Mutating an antibody Fv against a bacterial globin

The starting design is an antibody Fv that sits across a loop and the neighbouring helices of a bacterial globin, mainly through its heavy chain. Every structure here is predicted, and every binding outcome is computed rather than measured.

Target sequence: MVDLTEEQVYARVGEEGFARLVRAFYAQVPGDDILGPMYPPADLDGAEIRLRDFLVGRFGGPPRYVEQRGHPRLRMRHMPFAIDQRARDRWMVLMENALDEARLPHDVTALMREFLDGVATFMINRT

Starting design: VH: QVQLVQSGAEVKKPGASVKVSCKAFGYNIIYMDIHWVRQAPGQGLEWVGWILLLMRGTNYAQKFQGRVTMTRDTSISTAYMELSRLRSDDTAVYYCARFNEDLNGFDIWGQGTMVTVSS VL: DIQMTQSPSSVSASVGDRVTIACRASESIGNFLNWYQQRPGKAPQLLIYAASNLQSGVPSRFSGSGSGTDFTLTINSLQPEDFATYYCQQSDPDPFTFGGGTKLEIK

Predicted complex (target, then binder):
Amino acid sequence: MVDLTEEQVYARVGEEGFARLVRAFYAQVPGDDILGPMYPPADLDGAEIRLRDFLVGRFGGPPRYVEQRGHPRLRMRHMPFAIDQRARDRWMVLMENALDEARLPHDVTALMREFLDGVATFMINRT
Amino acid sequence: QVQLVQSGAEVKKPGASVKVSCKAFGYNIIYMDIHWVRQAPGQGLEWVGWILLLMRGTNYAQKFQGRVTMTRDTSISTAYMELSRLRSDDTAVYYCARFNEDLNGFDIWGQGTMVTVSS
Amino acid sequence: DIQMTQSPSSVSASVGDRVTIACRASESIGNFLNWYQQRPGKAPQLLIYAASNLQSGVPSRFSGSGSGTDFTLTINSLQPEDFATYYCQQSDPDPFTFGGGTKLEIK
Repeated sequence: MVDLTEEQVYARVGEEGFARLVRAFYAQVPGDDILGPMYPPADLDGAEIRLRDFLVGRFGGPPRYVEQRGHPRLRMRHMPFAIDQRARDRWMVLMENALDEARLPHDVTALMREFLDGVATFMINRT
Repeated sequence: QVQLVQSGAEVKKPGASVKVSCKAFGYNIIYMDIHWVRQAPGQGLEWVGWILLLMRGTNYAQKFQGRVTMTRDTSISTAYMELSRLRSDDTAVYYCARFNEDLNGFDIWGQGTMVTVSS
Repeated sequence: DIQMTQSPSSVSASVGDRVTIACRASESIGNFLNWYQQRPGKAPQLLIYAASNLQSGVPSRFSGSGSGTDFTLTINSLQPEDFATYYCQQSDPDPFTFGGGTKLEIK
């Protein structure tokens, strides 16, 4: 198989693939002792939609996130939250579980993991 | 050192297109979007738009809708702005600038690219 | 779109003077206001972000104040290198908009 590019992922897994991944991630959040307190309960459904639309736009799908919300401003929007190495690592633990549960093709999973790992580190705002 | 280096000056005729490049050094361009700002001779600064490299988005000032296209090639750490159907009032220095979310401001600017549109 | 009105459009001053430059937004922008310095023939440089915070490397003679719609850049004890054009800029929401600029000239 020719190497998969990020632009090709949406065609491979569709809306449903991204929805499965993001739902599996957020299903873990309320019960998590590190990440759970960081998410207002009233905003969990909104957070799921935002992450799904963000990833869809990143990986070659429709640009709904930007059309509806403009620039993501990820670090600015997360400034009120203390995101340290511990939170970042836990976020990736939950994301790895979600990737396993979503049962996406191996090449898709590898591309997504690499991107998500880099973003998680980029979001650290506390030492 | 963190810097943005732009392509050289261009002279174009009305109706042509120009494509300006902006190459990033010293940081990963994917994590901070690139804005384009222009300045006509003797005039102030005018925002043209941004390209978001993290999730593949663009936003253009209404004045430029339909004439401007912003693209990127992350493999060579470069953003591009293409302006089509050039007119004499597009004569300006075109800057690329990095938007730093931690500062909420443009902390690194390219050196500017003079685009002259004349018949 | 948020219009940024900057005054004065130019000012003449001497080394050692204190100068103030005003910037007004057409609607409240909280503290999402930046100031840039542009020397002749050079790209702009960030001086102040979030209305009042000095960018790294900016001398303490520069200060910013204000919130909402009215903002001020103050330069105490002008130096020869301060003769430049100054721009305010709002950074939330899109589209980003700049003031018309204030040219600071030596008297």

Numbering runs sequentially along each chain, without an antibody numbering scheme. In CDR-H2, heavy-chain Leu54 and Met55 cover a hydrophobic patch around target Phe54, while heavy-chain Arg56 pairs with target Glu6 and Glu7. Heavy-chain Asp33 and Trp50 meet target His71, and heavy-chain Glu101 hydrogen-bonds to the backbone of target Leu74, Arg75 and Met76. Each mutant is built on and compared with the reference, the best design so far.

If heavy-chain Ile30Leu + Asn104Asp is made, the binder is predicted to bind the target worse. The aspartate adds a salt bridge to target Arg73 and still touches Met76, but the leucine largely loses the isoleucine's packing against target Arg58. A new salt bridge evidently does not guarantee a net gain, and the starting design remains the reference.

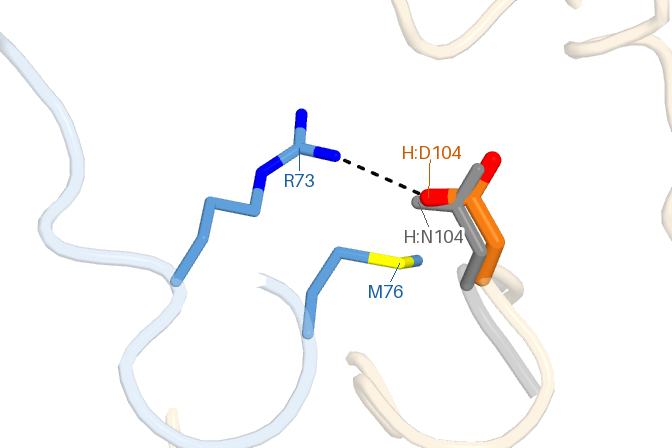
Heavy-chain Asn104Asp is shown with target Arg73 and Met76, the old side chain in gray, the new in orange and the target residues in blue. In every panel, a dashed line is a polar contact in that particular model; the text follows the consensus of the predictions, so the two can differ.

Relative to the reference, heavy-chain Met55Trp + Asp102Trp makes a far poorer predicted binder. The methionine lies among target Phe54, Arg58, Tyr65, Val66 and Pro72, and the aspartate pairs with target Arg75. Neither tryptophan can be placed reliably, so crowding and the lost charge are only plausible explanations. Both are discarded.

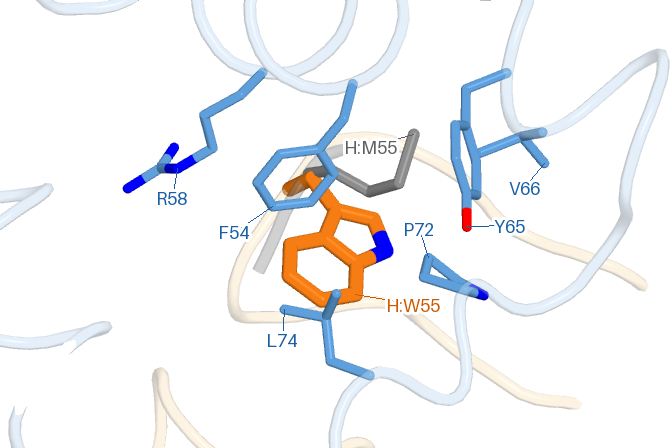
Heavy-chain Met55Trp is shown with target Phe54, Tyr65, Val66 and Pro72.

Predicted binding strength for the heavy-chain Leu52Tyr + Asn104Gly mutant seems higher than for the reference. Tyrosine keeps the leucine's contacts with target His71 and Pro72, while glycine gives up the asparagine's packing on target Met76. Heavy-chain Leu54 also trades target Leu74 for Val119 and Phe122. Glycine's flexibility may help the binder settle, though neither mutation is tested alone. Both carry forward.

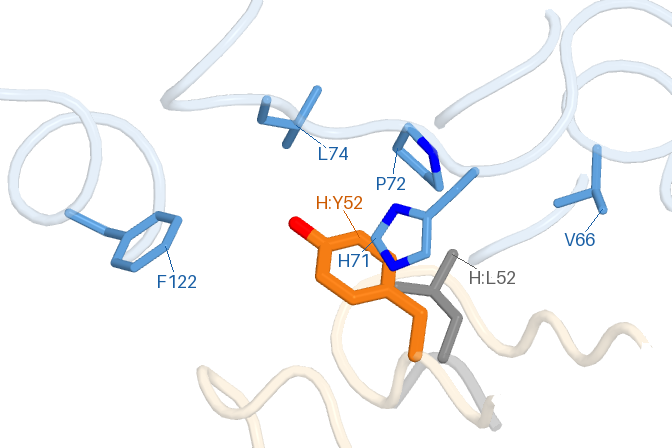
Heavy-chain Leu52Tyr is shown with target His71, Pro72 and Phe122.

With heavy-chain Tyr31Ile + Met55Tyr, the binder is expected to bind worse. Isoleucine still reaches target Phe122, and the new tyrosine stays on the hydrophobic patch, exchanging target Tyr65 for Gly57. However, heavy-chain Leu53 and Arg56 lose hydrogen bonds to target Arg58, suggesting that the rigid ring displaces CDR-H2. The reference stands.

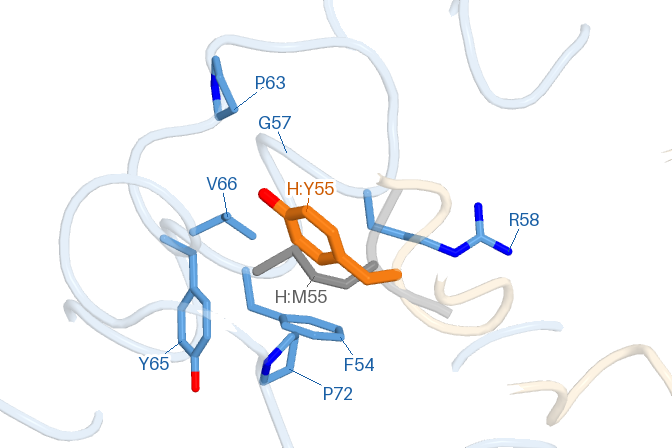
Heavy-chain Met55Tyr is shown with target Phe54, Gly57, Tyr65 and Pro72.

Compared with the reference, heavy-chain Tyr31Val + Phe99Tyr gives a poorer predicted binder. Valine retains contact with target Phe122, while the ring at heavy-chain 99 moves from target Met76 to His71 and Arg73. Heavy-chain Glu101 loses its hydrogen bond to the target Met76 backbone, and heavy-chain Leu53 its bond to target Arg58. These losses may outweigh the new packing, and neither mutation is kept.

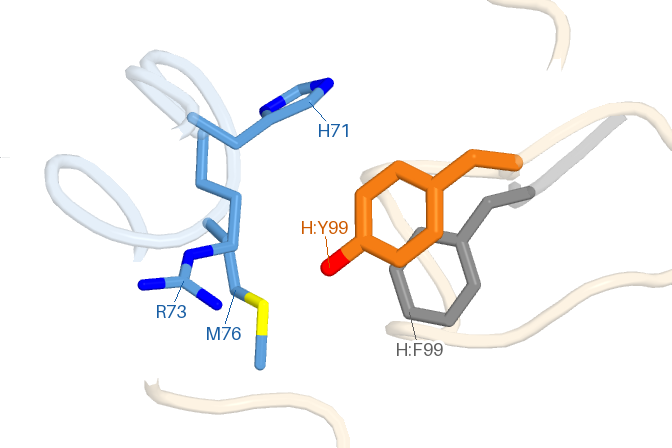
Heavy-chain Phe99Tyr is shown with target His71, Arg73 and Met76.

Computed binding strength for heavy-chain Tyr52Trp + Glu101Asp seems far lower than for the reference. The tyrosine rests on target His71 and Pro72, and the glutamate holds the target backbone from Leu74 to Met76. The mutant's pose is too uncertain to show what becomes of either interaction, and it is set aside.

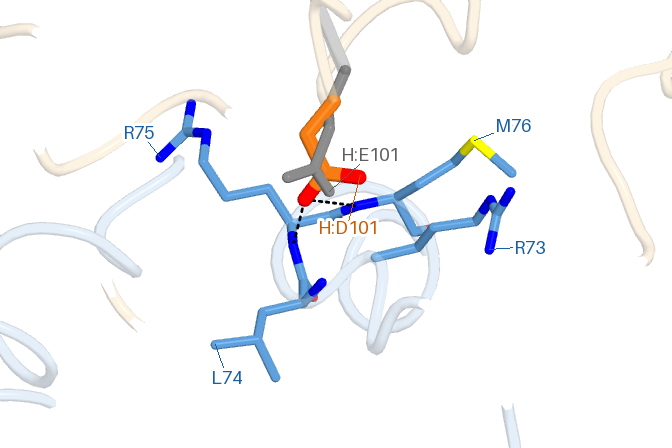
Heavy-chain Glu101Asp is shown with target Arg73, Leu74, Arg75 and Met76.

If heavy-chain Tyr52Thr + Glu101Asp is made instead, the binder is predicted to bind worse than the reference, which stays. Aspartate preserves the glutamate's hydrogen bonds, but the small threonine keeps only target Pro72 and loses His71. This mutant and the previous one differ only at heavy-chain 52, so tryptophan is the more damaging choice there, perhaps through its bulk.

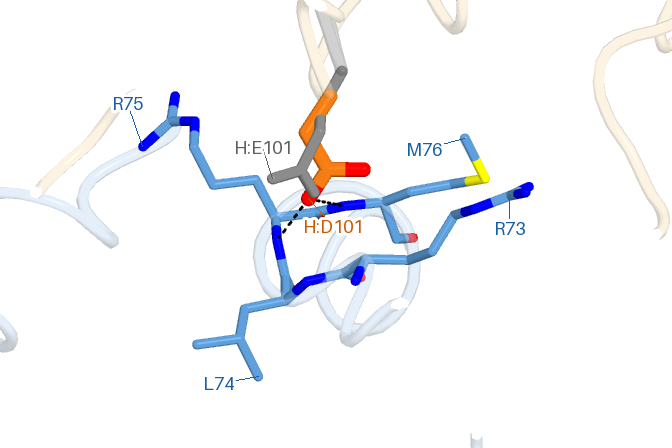
Heavy-chain Glu101Asp is shown beside the target stretch from Arg73 to Met76.

Relative to the reference, heavy-chain Asp33Gly + Phe99Thr makes a much poorer binder in the prediction. Glycine removes both the hydrogen bond and the packing with target His71. Threonine only grazes that histidine and loses the phenylalanine's contact with target Met76. Shrinking both side chains probably leaves this stretch of the target poorly supported, and the pair is dropped.

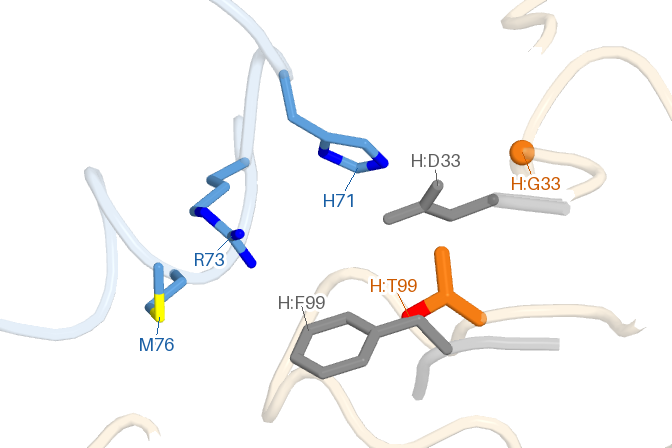
Heavy-chain Asp33Gly + Phe99Thr is shown with target His71, Arg73 and Met76.

Modelled binding strength for heavy-chain Trp50Gln + Met55Leu appears far below that of the reference. The tryptophan lies against target His71, and the methionine on the patch around target Phe54. Glutamine lacks a broad aromatic face and branched leucine is less adaptable than methionine, but without a dependable pose either explanation is conjecture. The reference is unchanged.

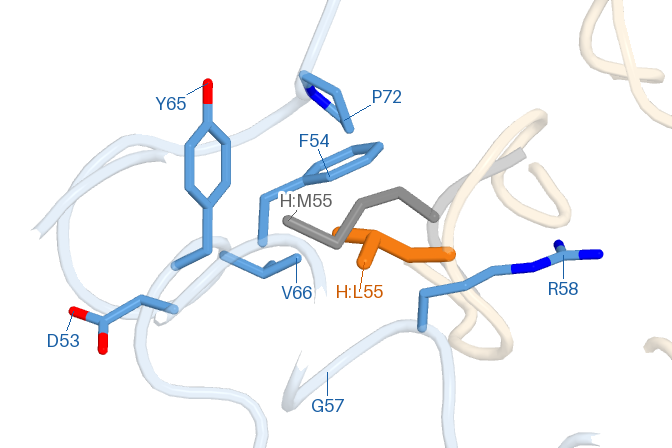
Heavy-chain Met55Leu is shown with target Phe54, Tyr65, Val66 and Pro72.

If heavy-chain Leu53Glu + Glu101Asp is made, the binder is predicted to bind better. Where leucine offers target Arg58 a backbone hydrogen bond, glutamate forms a salt bridge, although it also approaches the like-charged target Glu6. The shorter aspartate stops packing on target Met76 but keeps the backbone hydrogen bonds. The new charge pair may help, though its effect is not isolated. This mutant becomes the reference.

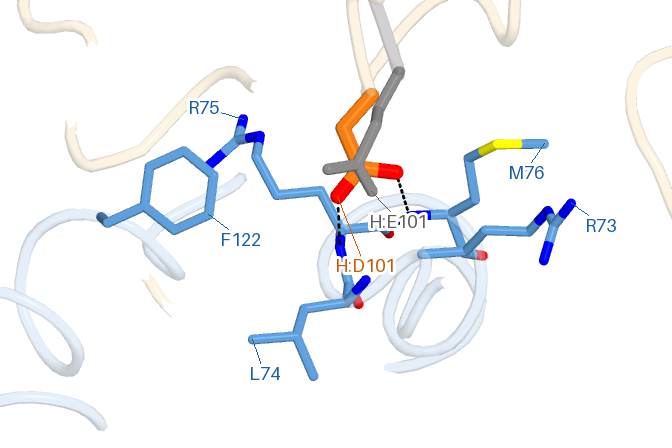
Heavy-chain Glu101Asp is shown with target Arg73 through Met76 and Phe122.

Against this reference, heavy-chain Glu53Lys + Arg56Tyr yields a far poorer predicted binder. Lysine reverses the charge that pairs with target Arg58, and tyrosine cannot replace the arginine's salt bridges to target Glu6 and Glu7. Mismatched charge is a reasonable inference, although no trustworthy pose emerges to support it. Neither mutation carries forward.

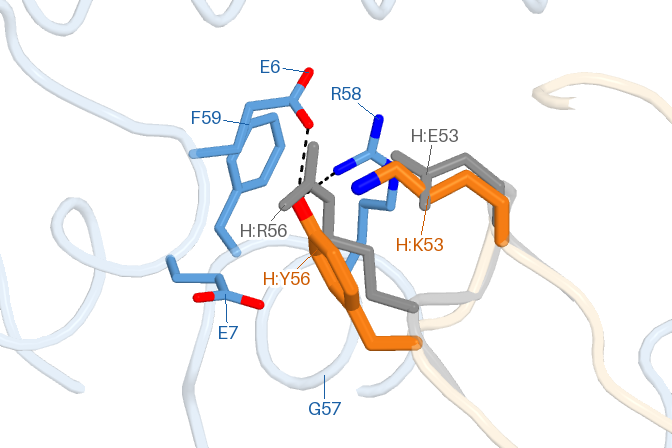
Heavy-chain Glu53Lys + Arg56Tyr is shown with target Glu6, Glu7 and Arg58.

Predicted binding strength for heavy-chain Tyr52Leu + light-chain Pro93Leu seems higher than for the reference. The restored heavy-chain leucine still covers target His71 and Pro72. The light-chain proline only brushes target Arg73, and its replacement makes no lasting contact. Nearby, however, target Arg73 gains a backbone hydrogen bond from light-chain Asp92 and packing from heavy-chain Phe99, so the benefit may be indirect. It comes even though heavy-chain Glu53 loses its salt bridge. Both mutations enter the reference.

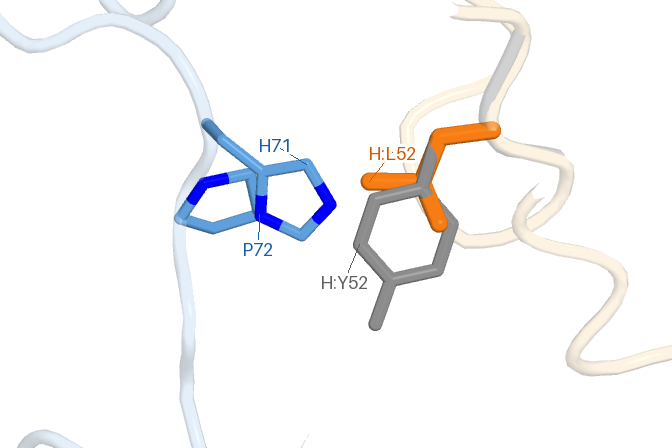
Heavy-chain Tyr52Leu is shown with target His71 and Pro72.

With heavy-chain Leu52Tyr + Gly104Ser, the binder is expected to bind far worse. Tyrosine touches target His71 and Pro72 as leucine does, and serine, like glycine, hardly reaches the target, so these contacts explain little. Elsewhere, heavy-chain Leu54 loses its backbone hydrogen bond to target Arg58. Since the same tyrosine accompanies an earlier gain, suspicion falls on the loss of glycine or on the changed background. The mutant is discarded.

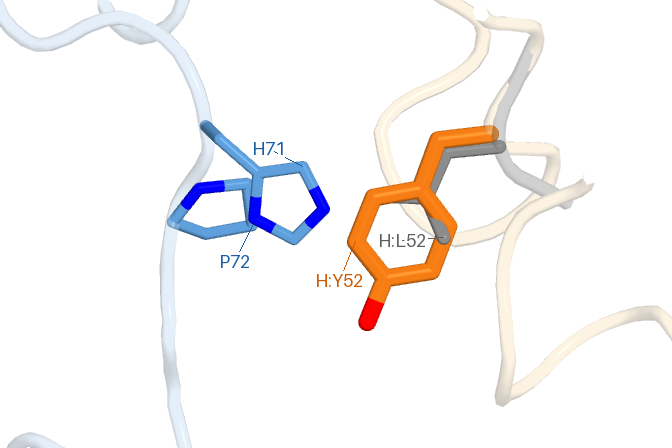
Heavy-chain Leu52Tyr is shown with target His71 and Pro72.

Relative to the reference, light-chain Asp92Asn + Asp94Tyr makes a far poorer predicted binder. Light-chain Asp92 forms a salt bridge with target Arg73, while light-chain Asp94 touches target Gly70 and hydrogen-bonds to the His71 backbone. Removing both negative charges beside an arginine-bearing loop is plausibly costly, but the mutant's contacts cannot be read with confidence. The reference holds.

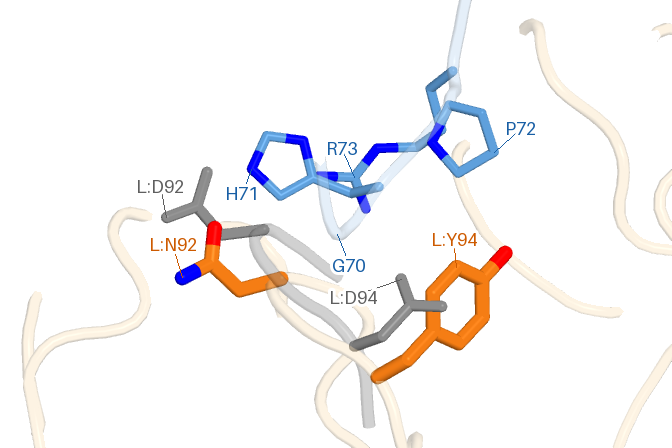
Light-chain Asp92Asn + Asp94Tyr is shown with target Gly70, His71, Pro72 and Arg73.

The best design overall carries heavy-chain Leu53Glu + Glu101Asp + Asn104Gly and light-chain Pro93Leu. It is predicted to bind far better than the start, with a confidently modelled interface.

Final design: VH: QVQLVQSGAEVKKPGASVKVSCKAFGYNIIYMDIHWVRQAPGQGLEWVGWILELMRGTNYAQKFQGRVTMTRDTSISTAYMELSRLRSDDTAVYYCARFNDDLGGFDIWGQGTMVTVSS VL: DIQMTQSPSSVSASVGDRVTIACRASESIGNFLNWYQQRPGKAPQLLIYAASNLQSGVPSRFSGSGSGTDFTLTINSLQPEDFATYYCQQSDLDPFTFGGGTKLEIK

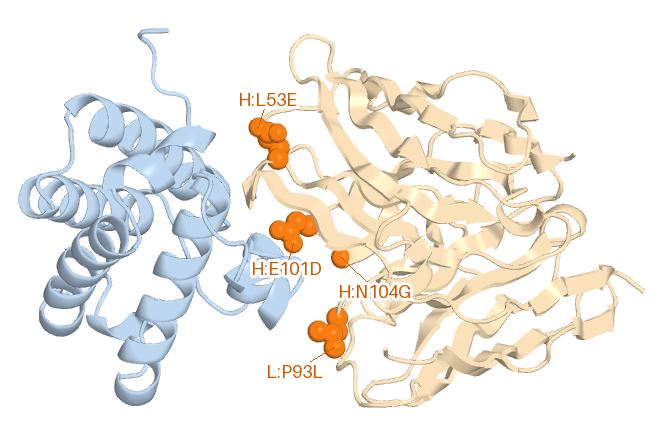
The whole final complex is shown with the target in pale blue, the binder in pale orange and the side chains that differ from the start as orange spheres.

The predictions favor a binder that lines the target stretch from Gly70 to Met76 with acidic side chains. Heavy-chain Asp33 engages target His71, a carboxylate at heavy-chain 101 holds the backbone, and heavy-chain Asp102 pairs with target Arg75, while light-chain Asp92 and Asp94 meet target Arg73 and the His71 backbone. Heavy-chain Trp50 and Phe99 add aromatic packing, with leucine or, in some backgrounds, tyrosine at heavy-chain 52.

On the helices, the predictions favor hydrophobic heavy-chain Leu54 and flexible Met55 around target Phe54, heavy-chain Tyr31 against target Phe122, and positive heavy-chain Arg56 beside target Glu6 and Glu7. Glycine appears to suit heavy-chain 104 despite making little contact. The changes to avoid are aromatic rings at heavy-chain 55, tryptophan at heavy-chain 52, smaller side chains around target His71, and removal of the paired charges. Because the mutations come in pairs, most of these single-position preferences remain inferences.